Arginines, acids and a greasy ledge: designing a minibinder for a Crp-type domain

How do you hold on to a surface that is mostly positive, but not entirely? That is the problem this site poses. Our target is an HTH crp-type domain-containing protein from Enterobacterales; such domains typically bind DNA. The patch we care about carries several arginines and a lysine, which invite acids. Scattered among them are acidic residues, which repel acids, and a few small or nonpolar side chains that offer a place for greasy contact. A binder has to put each kind of side chain in the right spot.

Nothing here was measured at the bench: structures and binding effects alike are computational predictions.

Target sequence: MNAQQSILQQMIQGCSERLYHKGDVLYAANEPFKGVFVMVAGAVKQVTLTKEGEALVTGFCLPGEWCGLAELSSVRYAGYAQVLDTSTVRQLPASLLEQLLSTPCGRRALYQLMSETIRNNKTRYFQINKARANVRLAIFIQDISQRFARLGYSPREFQLPMTRGDIGNYLGLTPETISRQIARMVDLNILTVSHRCITIQQPQTLDELIDNG
Starting binder sequence: MKRPSEELLEEFLKVLFGSKKEEGEKAQKKIEEEARRLAEAPGISEEILEDYAHDKIEDLHGKYKLEDFEERAEEAKRLYVEALRKMKEERRRR

In silico complex, binder last:
């Protein structure tokens, strides 16, 4: 952990953990900016609204990940962040963000965090534009697997805390298309599914599907 | 006369939406079309149907903020799964 990550960790460690229940929001659309959040446990989806008022899922936040970073320059949140399962979250208030920004080390830490967010958004862009439905889903599953692995969880067996509808919204696919592609992967014994628990049975086959798509 | 699957879908909507009948009616056509497309897909196991139904009901609750959802969700899920199962049976016989 470098010095920039250490100052962010020190600051957030001083913030209280709060319990949120499924369906709660960390922030609402048009709410005055009150800071950013880090997930301790659980999961959150980030959603923006189109001009027509339709929800567009822009990302998911898993434990250890930050939520609300796109709103750092905003007076009010442009969308909302909704809890997908019982979650523990720490809030970094706007006042502490200003304190962090007052130092070169703090600014560098925020730049690094924002740069990581931009890179993740580029990955989503490629998922949406590059590939057929089965490849989009495979990339999504592998991404979630790798994110859990970085947290010390199993890369082969994990929960998908979001619904097929949320995955579909995020990937530009219908929920029934998501379900059909899951069924196809199960039929090919690439993965198994039980109560949203994914077990990747053939990780190499999943990699090959992604590479050949 | 309506098919058994269509009757089950109508009952599903009534149970799930309760007092929000107008929202249920607005969603009905899209829900029926999605269900039909899923029922036409080969190789979908019972477990996949149940997961789909669970997620669909949660998404509808999230969108419409349904009243007494915890009390109605299990019966609604059962009806929706049964409707999907009947659609698959009706397709095979036709």
């Amino acid at each position: 952990m470098n010095a920039q990550q250490s100052i962010l960790q020190q600051m957030i460690q001083g913030c209280s953990e709060r319990l949120y229940h499924k369906g709660d929001v960390l922030y609402a659309a048009n709410e005055p900016f009150k800071g950013v959040f880090v997930m301790v446990a659980g999961a959150v989806k980030q959603v923006t609204l189109t001009k027509e008022g339709e929800a567009l899922v822009t990302g998911f936040c898993l434990p250890g990940e930050w939520c609300g970073l796109a709103e750092l320059s905003s007076v009010r949140y442009a969308g909302y962040a909704q809890v997908l399962d019982t979650s523990t979250v720490r809030q970094l208030p706007a006042s502490l963000l200003e304190q962090l920004l007052s130092t070169p080390c703090g600014r560098r830490a925020l730049y690094q965090l924002m740069s990581e967010t931009i890179r993740n958004n580029k990955t989503r862009y490629f998922q949406i534009n590059k590939a057929r439905a089965n490849v989009r889903l495979a990339i999504f599953i592998q991404d979630i697997s790798q994110r859990f692995a970085r947290l010390g969880y199993s890369p082969r067996e994990f929960q998908l805390p979001m619904t097929r509808g949320d995955i579909g919204n995020y990937l530009g696919l219908t929920p029934e298309t998501i379900s059909r592609q899951i069924a196809r992967m199960v039929d090919l014994n690439i993965l198994t599914v039980s109560h949203r628990c994914i077990t990747i049975q053939q990780p190499q086959t999943l990699d090959e599907l992604i590479d050949n798509g | 006369m309506k098919r058994p699957s269509e009757e089950l879908l109508e009952e599903f909507l009534k149970v799930l939406f309760g007092s929000k009948k107008e929202e249920g009616e607005k969603a009905q056509k899209k829900i029926e079309e999605e269900a039909r497309r899923l029922a036409e897909a080969p190789g979908i196991s019972e477990e996949i149907l149940e997961d789909y139904a669970h997620d669909k009901i949660e998404d509808l609750h999230g969108k419409y903020k349904l009243e007494d959802f915890e009390e109605r969700a299990e019966e609604a899920k059962r009806l929706y799964v049964e409707a999907l199962r009947k659609m698959k049976e009706e397709r095979r016989r036709r």

On the target, the basic residues are Lys22, Arg164, Arg180 and Arg196, and the acids are Asp166 and Glu176. Nearby sit Thr163, Pro175, Ser179, Ala183, Val193 and His195. The binder is a 94-residue helical protein. Its starting version had no reliable modelled pose, so its contacts could not be assigned.

1. The first candidate carried p.Leu38Ala+p.Asp51Phe+p.Tyr52Leu. Leu38 sits in the binder's second helix, Asp51 and Tyr52 in its third; what they touched was unknown. With the three mutations in place, predicted binding to the target was weaker than for the starting design, which remained the working design. The new version had no dependable pose either, so contacts cannot explain the loss. One possibility is that giving up the acid at 51 hurt against so basic a surface.

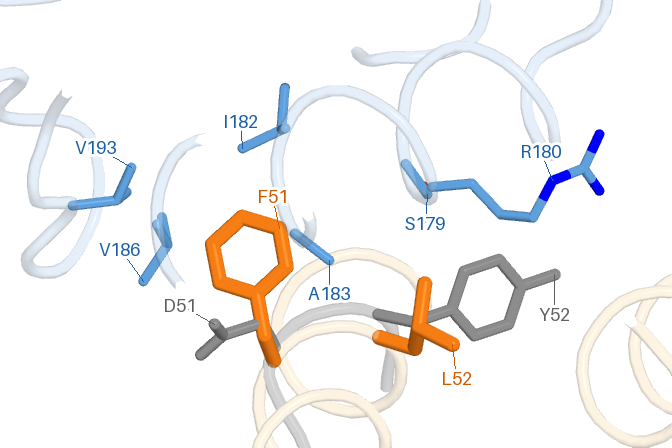
Close-up of p.Asp51Phe and p.Tyr52Leu, with the old binder laid onto the new pose: old side chains gray, new ones orange, and target residues Ser179, Arg180, Ile182, Ala183, Val186 and Val193 blue. These views use one predicted model apiece and draw its polar contacts as dashes; the text counts only contacts that most of the models share.

2. The next candidate took position 38 alone: p.Leu38Gly, again with no known contacts for the leucine. The binder was changed by this single mutation, and what followed for predicted binding was impairment. The working design stood. No trustworthy pose emerged, but glycine has no side chain to pack with and tends to loosen a helix, so either effect may have contributed.

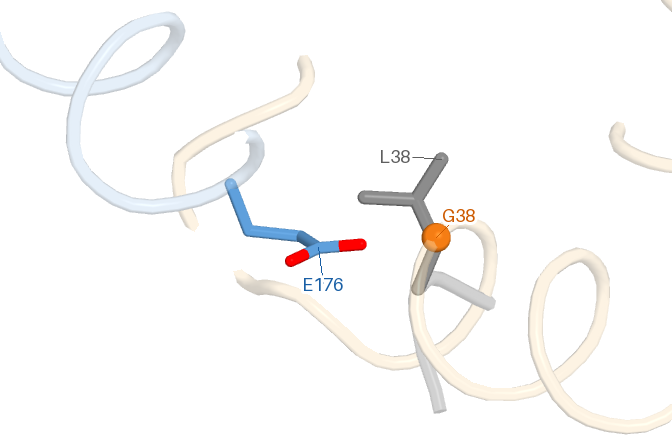
Close-up of p.Leu38Gly, with the old binder laid onto the new pose and target residue Glu176 drawn.

3. Then came p.Arg3Lys+p.Tyr52Trp+p.Ile57Leu. Arg3 lies in a loop near the start of the chain, while Tyr52 and Ile57 are in the third helix; their contacts were still undefined. After these mutations, the binder was predicted to show a loss in affinity relative to the working design, which was kept. All three swaps are conservative, and without a reliable pose the contacts do not tell us which one mattered.

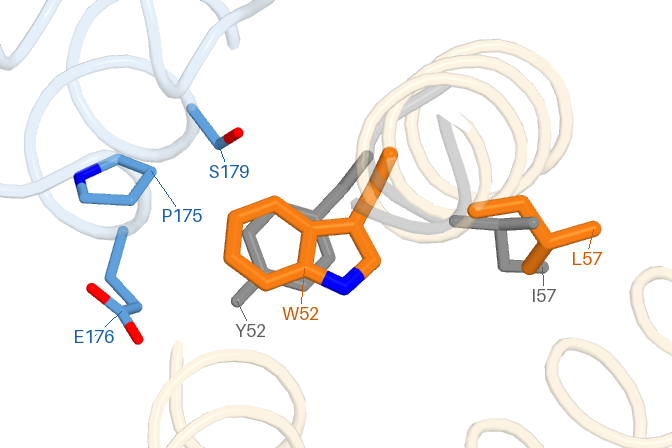
Close-up of p.Tyr52Trp and p.Ile57Leu, with target residues Pro175, Glu176 and Ser179 drawn.

4. The fourth candidate replaced two acids with histidine, p.Glu34His+p.Asp59His, one in the second helix and one in the third. Neither acid had an assignable partner. The variant's predicted affinity for the target decreased, and the working design was unchanged. The pose stayed uncertain, but a plausible reading is that removing negative charge made the binder a poorer match for a largely basic patch.

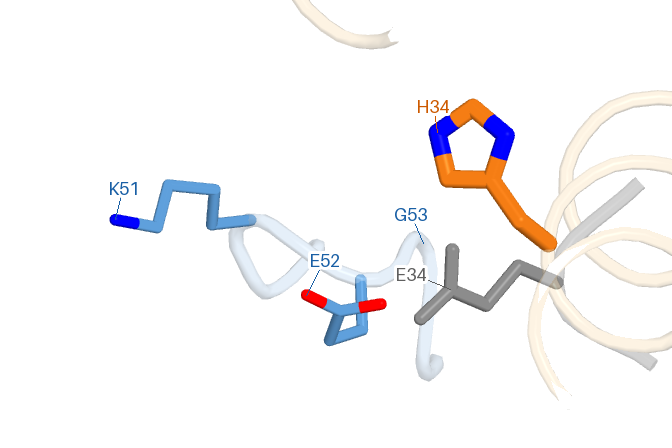
Close-up of p.Glu34His, with the old binder laid onto the new pose and target residues Lys51, Glu52 and Gly53 drawn.

5. Next was p.Leu9Phe+p.Lys21Glu+p.Glu34Asp: one mutation in the first helix and two in the second, all at positions whose contacts were unknown. Relative to the working design, this candidate was predicted to bind far better, and all three mutations were carried forward. A confident pose now appeared. In it, Phe9 and Glu21 had no lasting contact with the target, and Asp34 lay against the target's Glu176, acid beside acid. That contact does not explain the gain, and the three mutations cannot be separated.

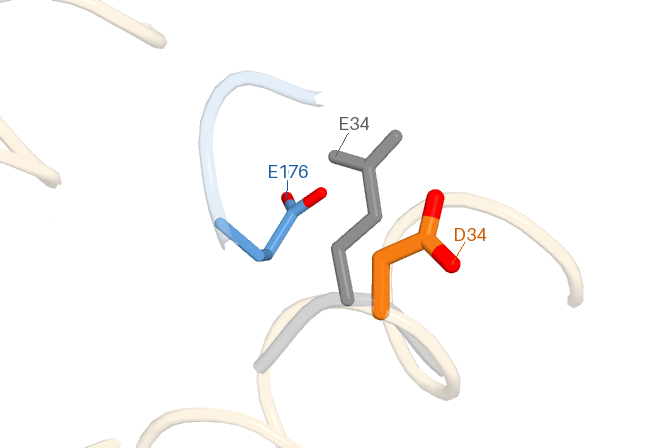
Close-up of p.Glu34Asp, with target residue Glu176 drawn.

6. The sixth candidate changed three positions in the third helix: p.Glu47Ser+p.Ile48Phe+p.Tyr52Arg. Glu47 made only slight contact with the target's Val193 and Ser194. Ile48 packed against Ala183, and Tyr52 both packed against Glu176 and hydrogen-bonded to it. Where these mutations were made, the binder's predicted affinity slipped a long way, so they were dropped. The confident pose was lost too. Bulky phenylalanine may have fitted poorly beside small Ala183, though the trio cannot be untangled.

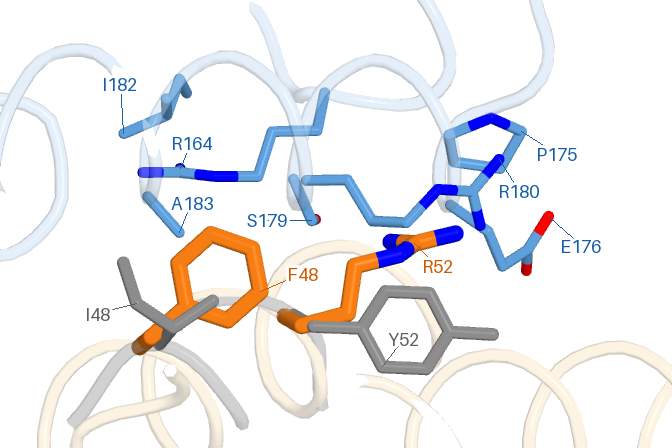
Close-up of p.Ile48Phe and p.Tyr52Arg, with the variant laid onto the earlier design's pose and target residues Arg164, Pro175, Glu176, Ser179, Arg180, Ile182 and Ala183 drawn.

7. The seventh candidate was a single mutation in the second helix, p.Arg37Gln. Arg37 had no steady contact with the target. With the glutamine in place, predicted binding was stronger than for the working design, and the mutation was kept. Gln37 made no steady contact either, so the reason must be indirect; perhaps one less positive charge on the binder eased repulsion from the target's basic residues.

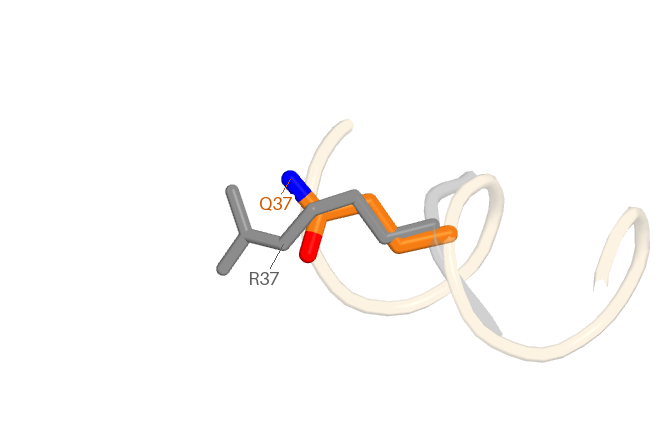
Close-up of p.Arg37Gln; no target residue is close enough to be drawn.

8. Then p.Leu38Met+p.Glu47Gln+p.Asp51Met. Leu38 packed against Ser179, and Glu47 grazed Val193 and Ser194. Asp51 formed a salt bridge with Arg164, packed against His195 and hydrogen-bonded to that residue's backbone. The binder was changed by all three mutations, and what followed for predicted binding was impairment; the working design stayed. Met38 still packed, now on Glu176 as well, and Gln47 gained a hydrogen bond to the backbone of Val193. Elsewhere, Lys56 gained a salt bridge with Glu176. Met51, however, only packed against His195 and Arg196, and its missing charge is the likeliest cost.

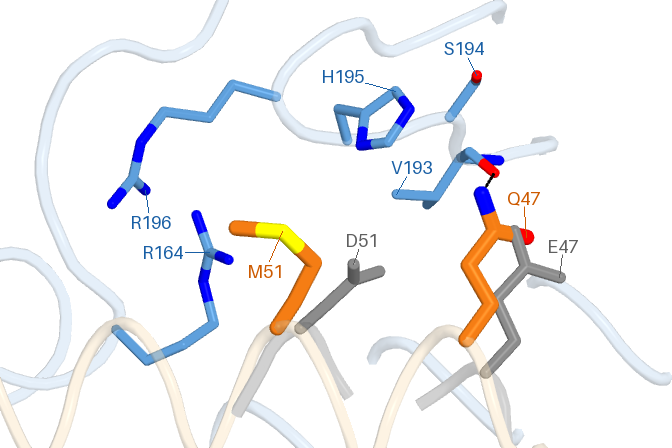
Close-up of p.Asp51Met and p.Glu47Gln, with target residues Arg164, Val193, Ser194, His195 and Arg196 drawn.

9. The ninth candidate carried p.Ala41Gln+p.Ile44Asp+p.His54Thr. Ala41 and Ile44 sit in the loop between the second and third helices. Ala41 had no steady contact, Ile44 packed against Arg180, and His54, in the third helix, packed against His195. After these mutations, the binder was predicted to show a large loss in affinity relative to the working design, which was retained. No confident pose survived. An acid might seem welcome near Arg180, but it may not have replaced the nonpolar packing of isoleucine.

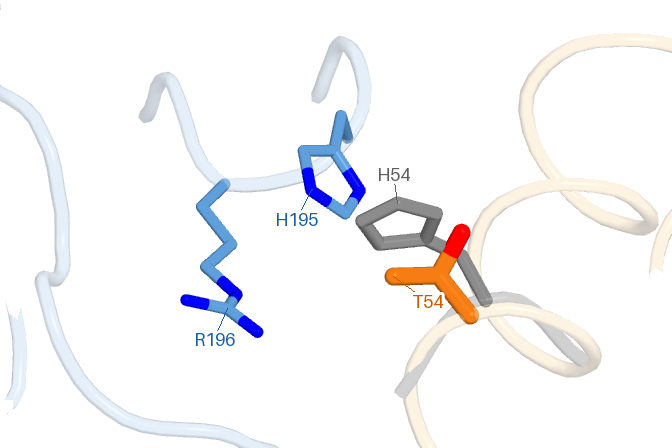
Close-up of p.His54Thr, with the variant laid onto the earlier design's pose and target residues His195 and Arg196 drawn.

10. Now a clean test of charge: p.Asp55Asn, in the third helix. Asp55 formed salt bridges with both Arg164 and Arg196, hydrogen-bonded to the backbone of Arg164 and packed against Thr163. The variant's predicted affinity decreased sharply, and the aspartate was kept. The confident pose disappeared. Asparagine is almost the same size but uncharged, so the loss probably reflects the missing negative charge between two arginines.

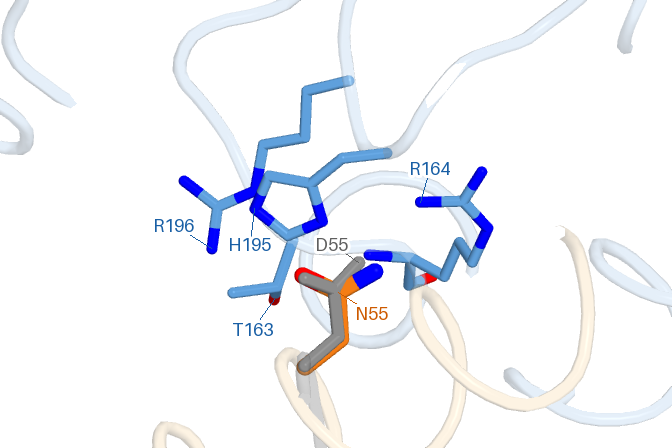
Close-up of p.Asp55Asn, with the variant laid onto the earlier design's pose and target residues Thr163, Arg164, His195 and Arg196 drawn.

11. Next, p.Leu38Val+p.Asp59Glu. Leu38 packed against Ser179. Asp59 packed against Thr163 and hydrogen-bonded to it, despite lying close to the like-charged Asp166. Relative to the working design, this pair was predicted to bind far worse, and neither mutation was kept. Val38 still packed, on Ser179 and Glu176, and Gln37 gained a hydrogen bond to Arg180. But Glu59 merely brushed Pro175, and salt bridges from Asp55 to Arg164 and from Glu58 to Arg196 were lost. The longer acid at 59 may have disturbed its neighbors.

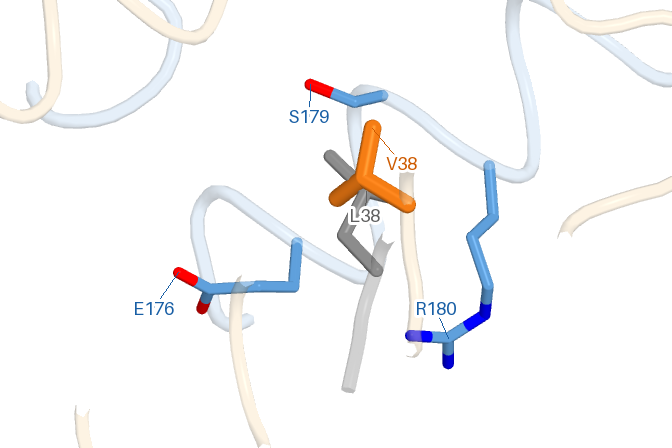
Close-up of p.Leu38Val, with target residues Glu176, Ser179 and Arg180 drawn.

12. The twelfth candidate was p.Ala35Gly+p.His54Val. Ala35, in the second helix, had no steady contact; His54 packed against His195. Where these mutations were made, the binder's predicted affinity climbed, and both entered the working design. Gly35 touched nothing steadily, while Val54 kept the packing on His195. Tyr52 now also packed against Pro175, and Lys56 formed a salt bridge with Glu176. That added pairing of opposite charges may have helped, but the two mutations cannot be credited separately.

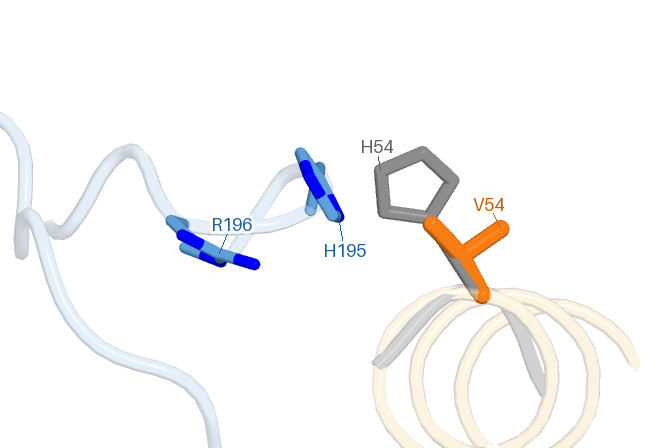
Close-up of p.His54Val, with target residues His195 and Arg196 drawn.

13. Then p.Ile44Arg+p.Asp51Phe. Ile44 packed against Arg180; Asp51 held its salt bridge with Arg164 and its contacts with His195. With both mutations in place, predicted binding was far weaker than for the working design, which did not change. No confident pose remained. Charge offers a simple reading: one mutation brought a positive side chain toward Arg180, and the other removed an acid from Arg164.

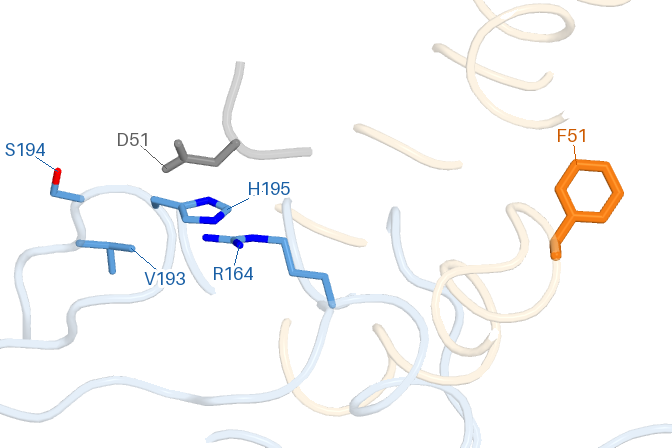
Close-up of p.Asp51Phe, with the variant laid onto the earlier design's pose and target residues Arg164, Val193, Ser194 and His195 drawn.

14. The next candidate changed two neighbors in the second helix, p.Gln37Ile+p.Leu38Glu. Gln37 had no steady contact, and Leu38 packed against Ser179. The binder was changed by this pair, and what followed for predicted binding was severe impairment. Both were discarded, and the pose was no longer confident. Glu38 would place a charge where a nonpolar side chain had packed, with acidic Glu176 nearby, which may be the problem.

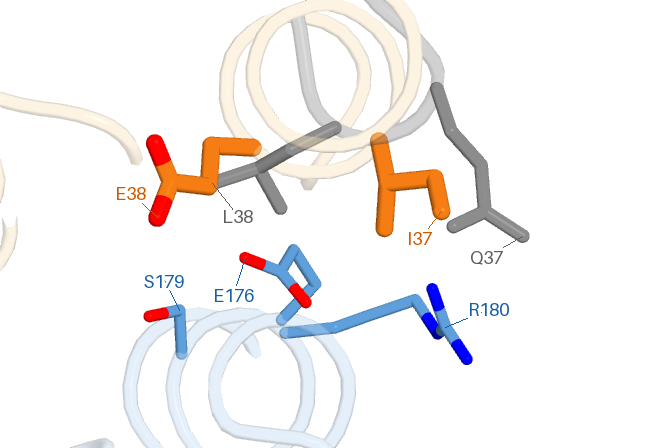
Close-up of p.Leu38Glu and p.Gln37Ile, with target residues Glu176, Ser179 and Arg180 drawn.

15. Two subtle changes followed: p.Ile44Leu+p.Glu58Asp. Ile44 packed against Arg180. Glu58, in the third helix, formed salt bridges with Lys22 and Arg196 and packed against Thr163. After these mutations, the binder was predicted to show a large loss in affinity relative to the working design, which again stayed put. Asp58 kept both salt bridges but not the packing on Thr163. Leu44 only skimmed Arg180 and Ala183, and Leu38 and Val54 lost their packing. Slight changes in side-chain shape and length may have been enough to upset the fit.

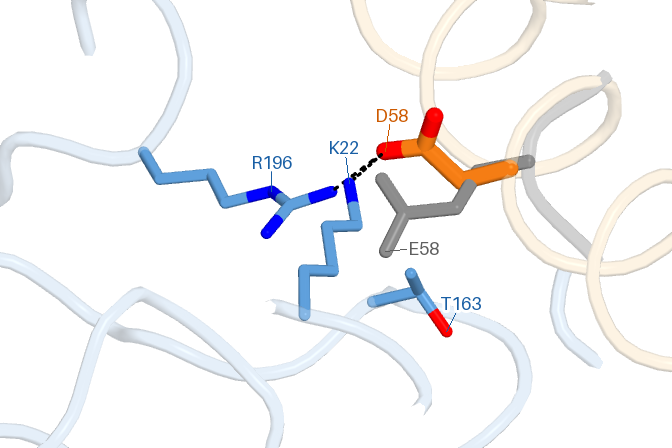
Close-up of p.Glu58Asp, with target residues Lys22, Thr163 and Arg196 drawn.

16. The sixteenth candidate changed the loop position by itself, p.Ile44Gln; the isoleucine packed against Arg180. The variant's predicted affinity decreased sharply, so isoleucine remained. Gln44 made only faint contact with Ser179, Arg180 and Ala183, and Tyr52 lost its packing on Pro175. A polar side chain probably could not replace isoleucine's nonpolar packing.

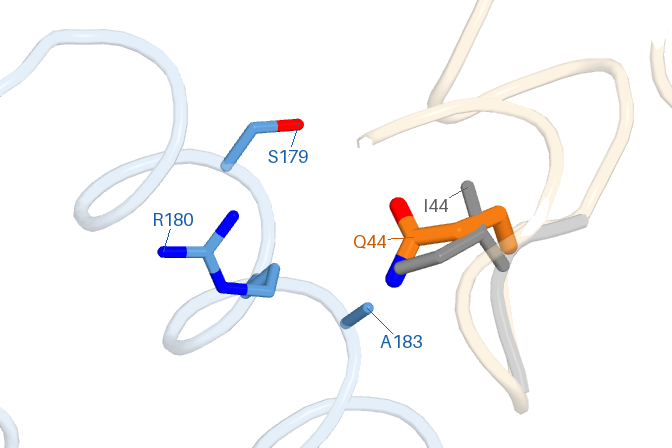
Close-up of p.Ile44Gln, with target residues Ser179, Arg180 and Ala183 drawn.

The best design overall was therefore the twelfth candidate, predicted to bind far better than the start. It combines p.Leu9Phe+p.Lys21Glu+p.Glu34Asp+p.Ala35Gly+p.Arg37Gln+p.His54Val.

Final binder sequence: MKRPSEELFEEFLKVLFGSKEEEGEKAQKKIEEDGRQLAEAPGISEEILEDYAVDKIEDLHGKYKLEDFEERAEEAKRLYVEALRKMKEERRRR

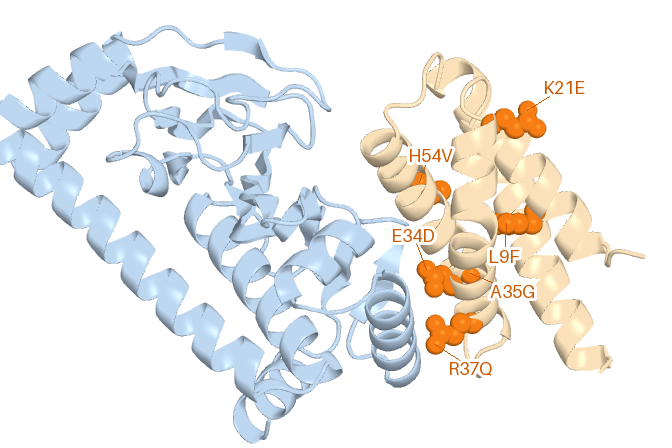
The whole final complex, target pale blue and binder pale orange, with the side chains that differ from the start shown as orange spheres.

What, then, does this target want from a binder? The predictions favor a third helix lined with acids. Asp55 is the clearest case, because removing its charge alone was costly. Asp51, facing Arg164, and Glu58, facing Lys22 and Arg196, fit the same pattern, as does Asp59 beside Thr163, though these three were changed only in company. Length seems to matter as well as charge: swapping Asp for Glu at 59, or Glu for Asp at 58, appeared only in losing combinations.

Around the target's Glu176 the needs reverse. Lys56 pairs with it, and Tyr52 packs and hydrogen-bonds there; leucine, tryptophan and arginine at 52 all came in losing combinations.

The nonpolar contacts look equally exacting. Ile44 is best left alone: glutamine failed by itself, and leucine, arginine and aspartate failed in company. Leu38 is also favored, since glycine alone was worse and no combination replacing it gained. Ile48, packed on Ser179 and Ala183, is probably best kept, and valine suits position 54 against His195, at least alongside Gly35. Away from direct contact, a neutral glutamine at 37 was preferred to arginine. The things to avoid are uncharged replacements for the acids facing arginine, and polar or charged side chains where the loop and second helix need grease.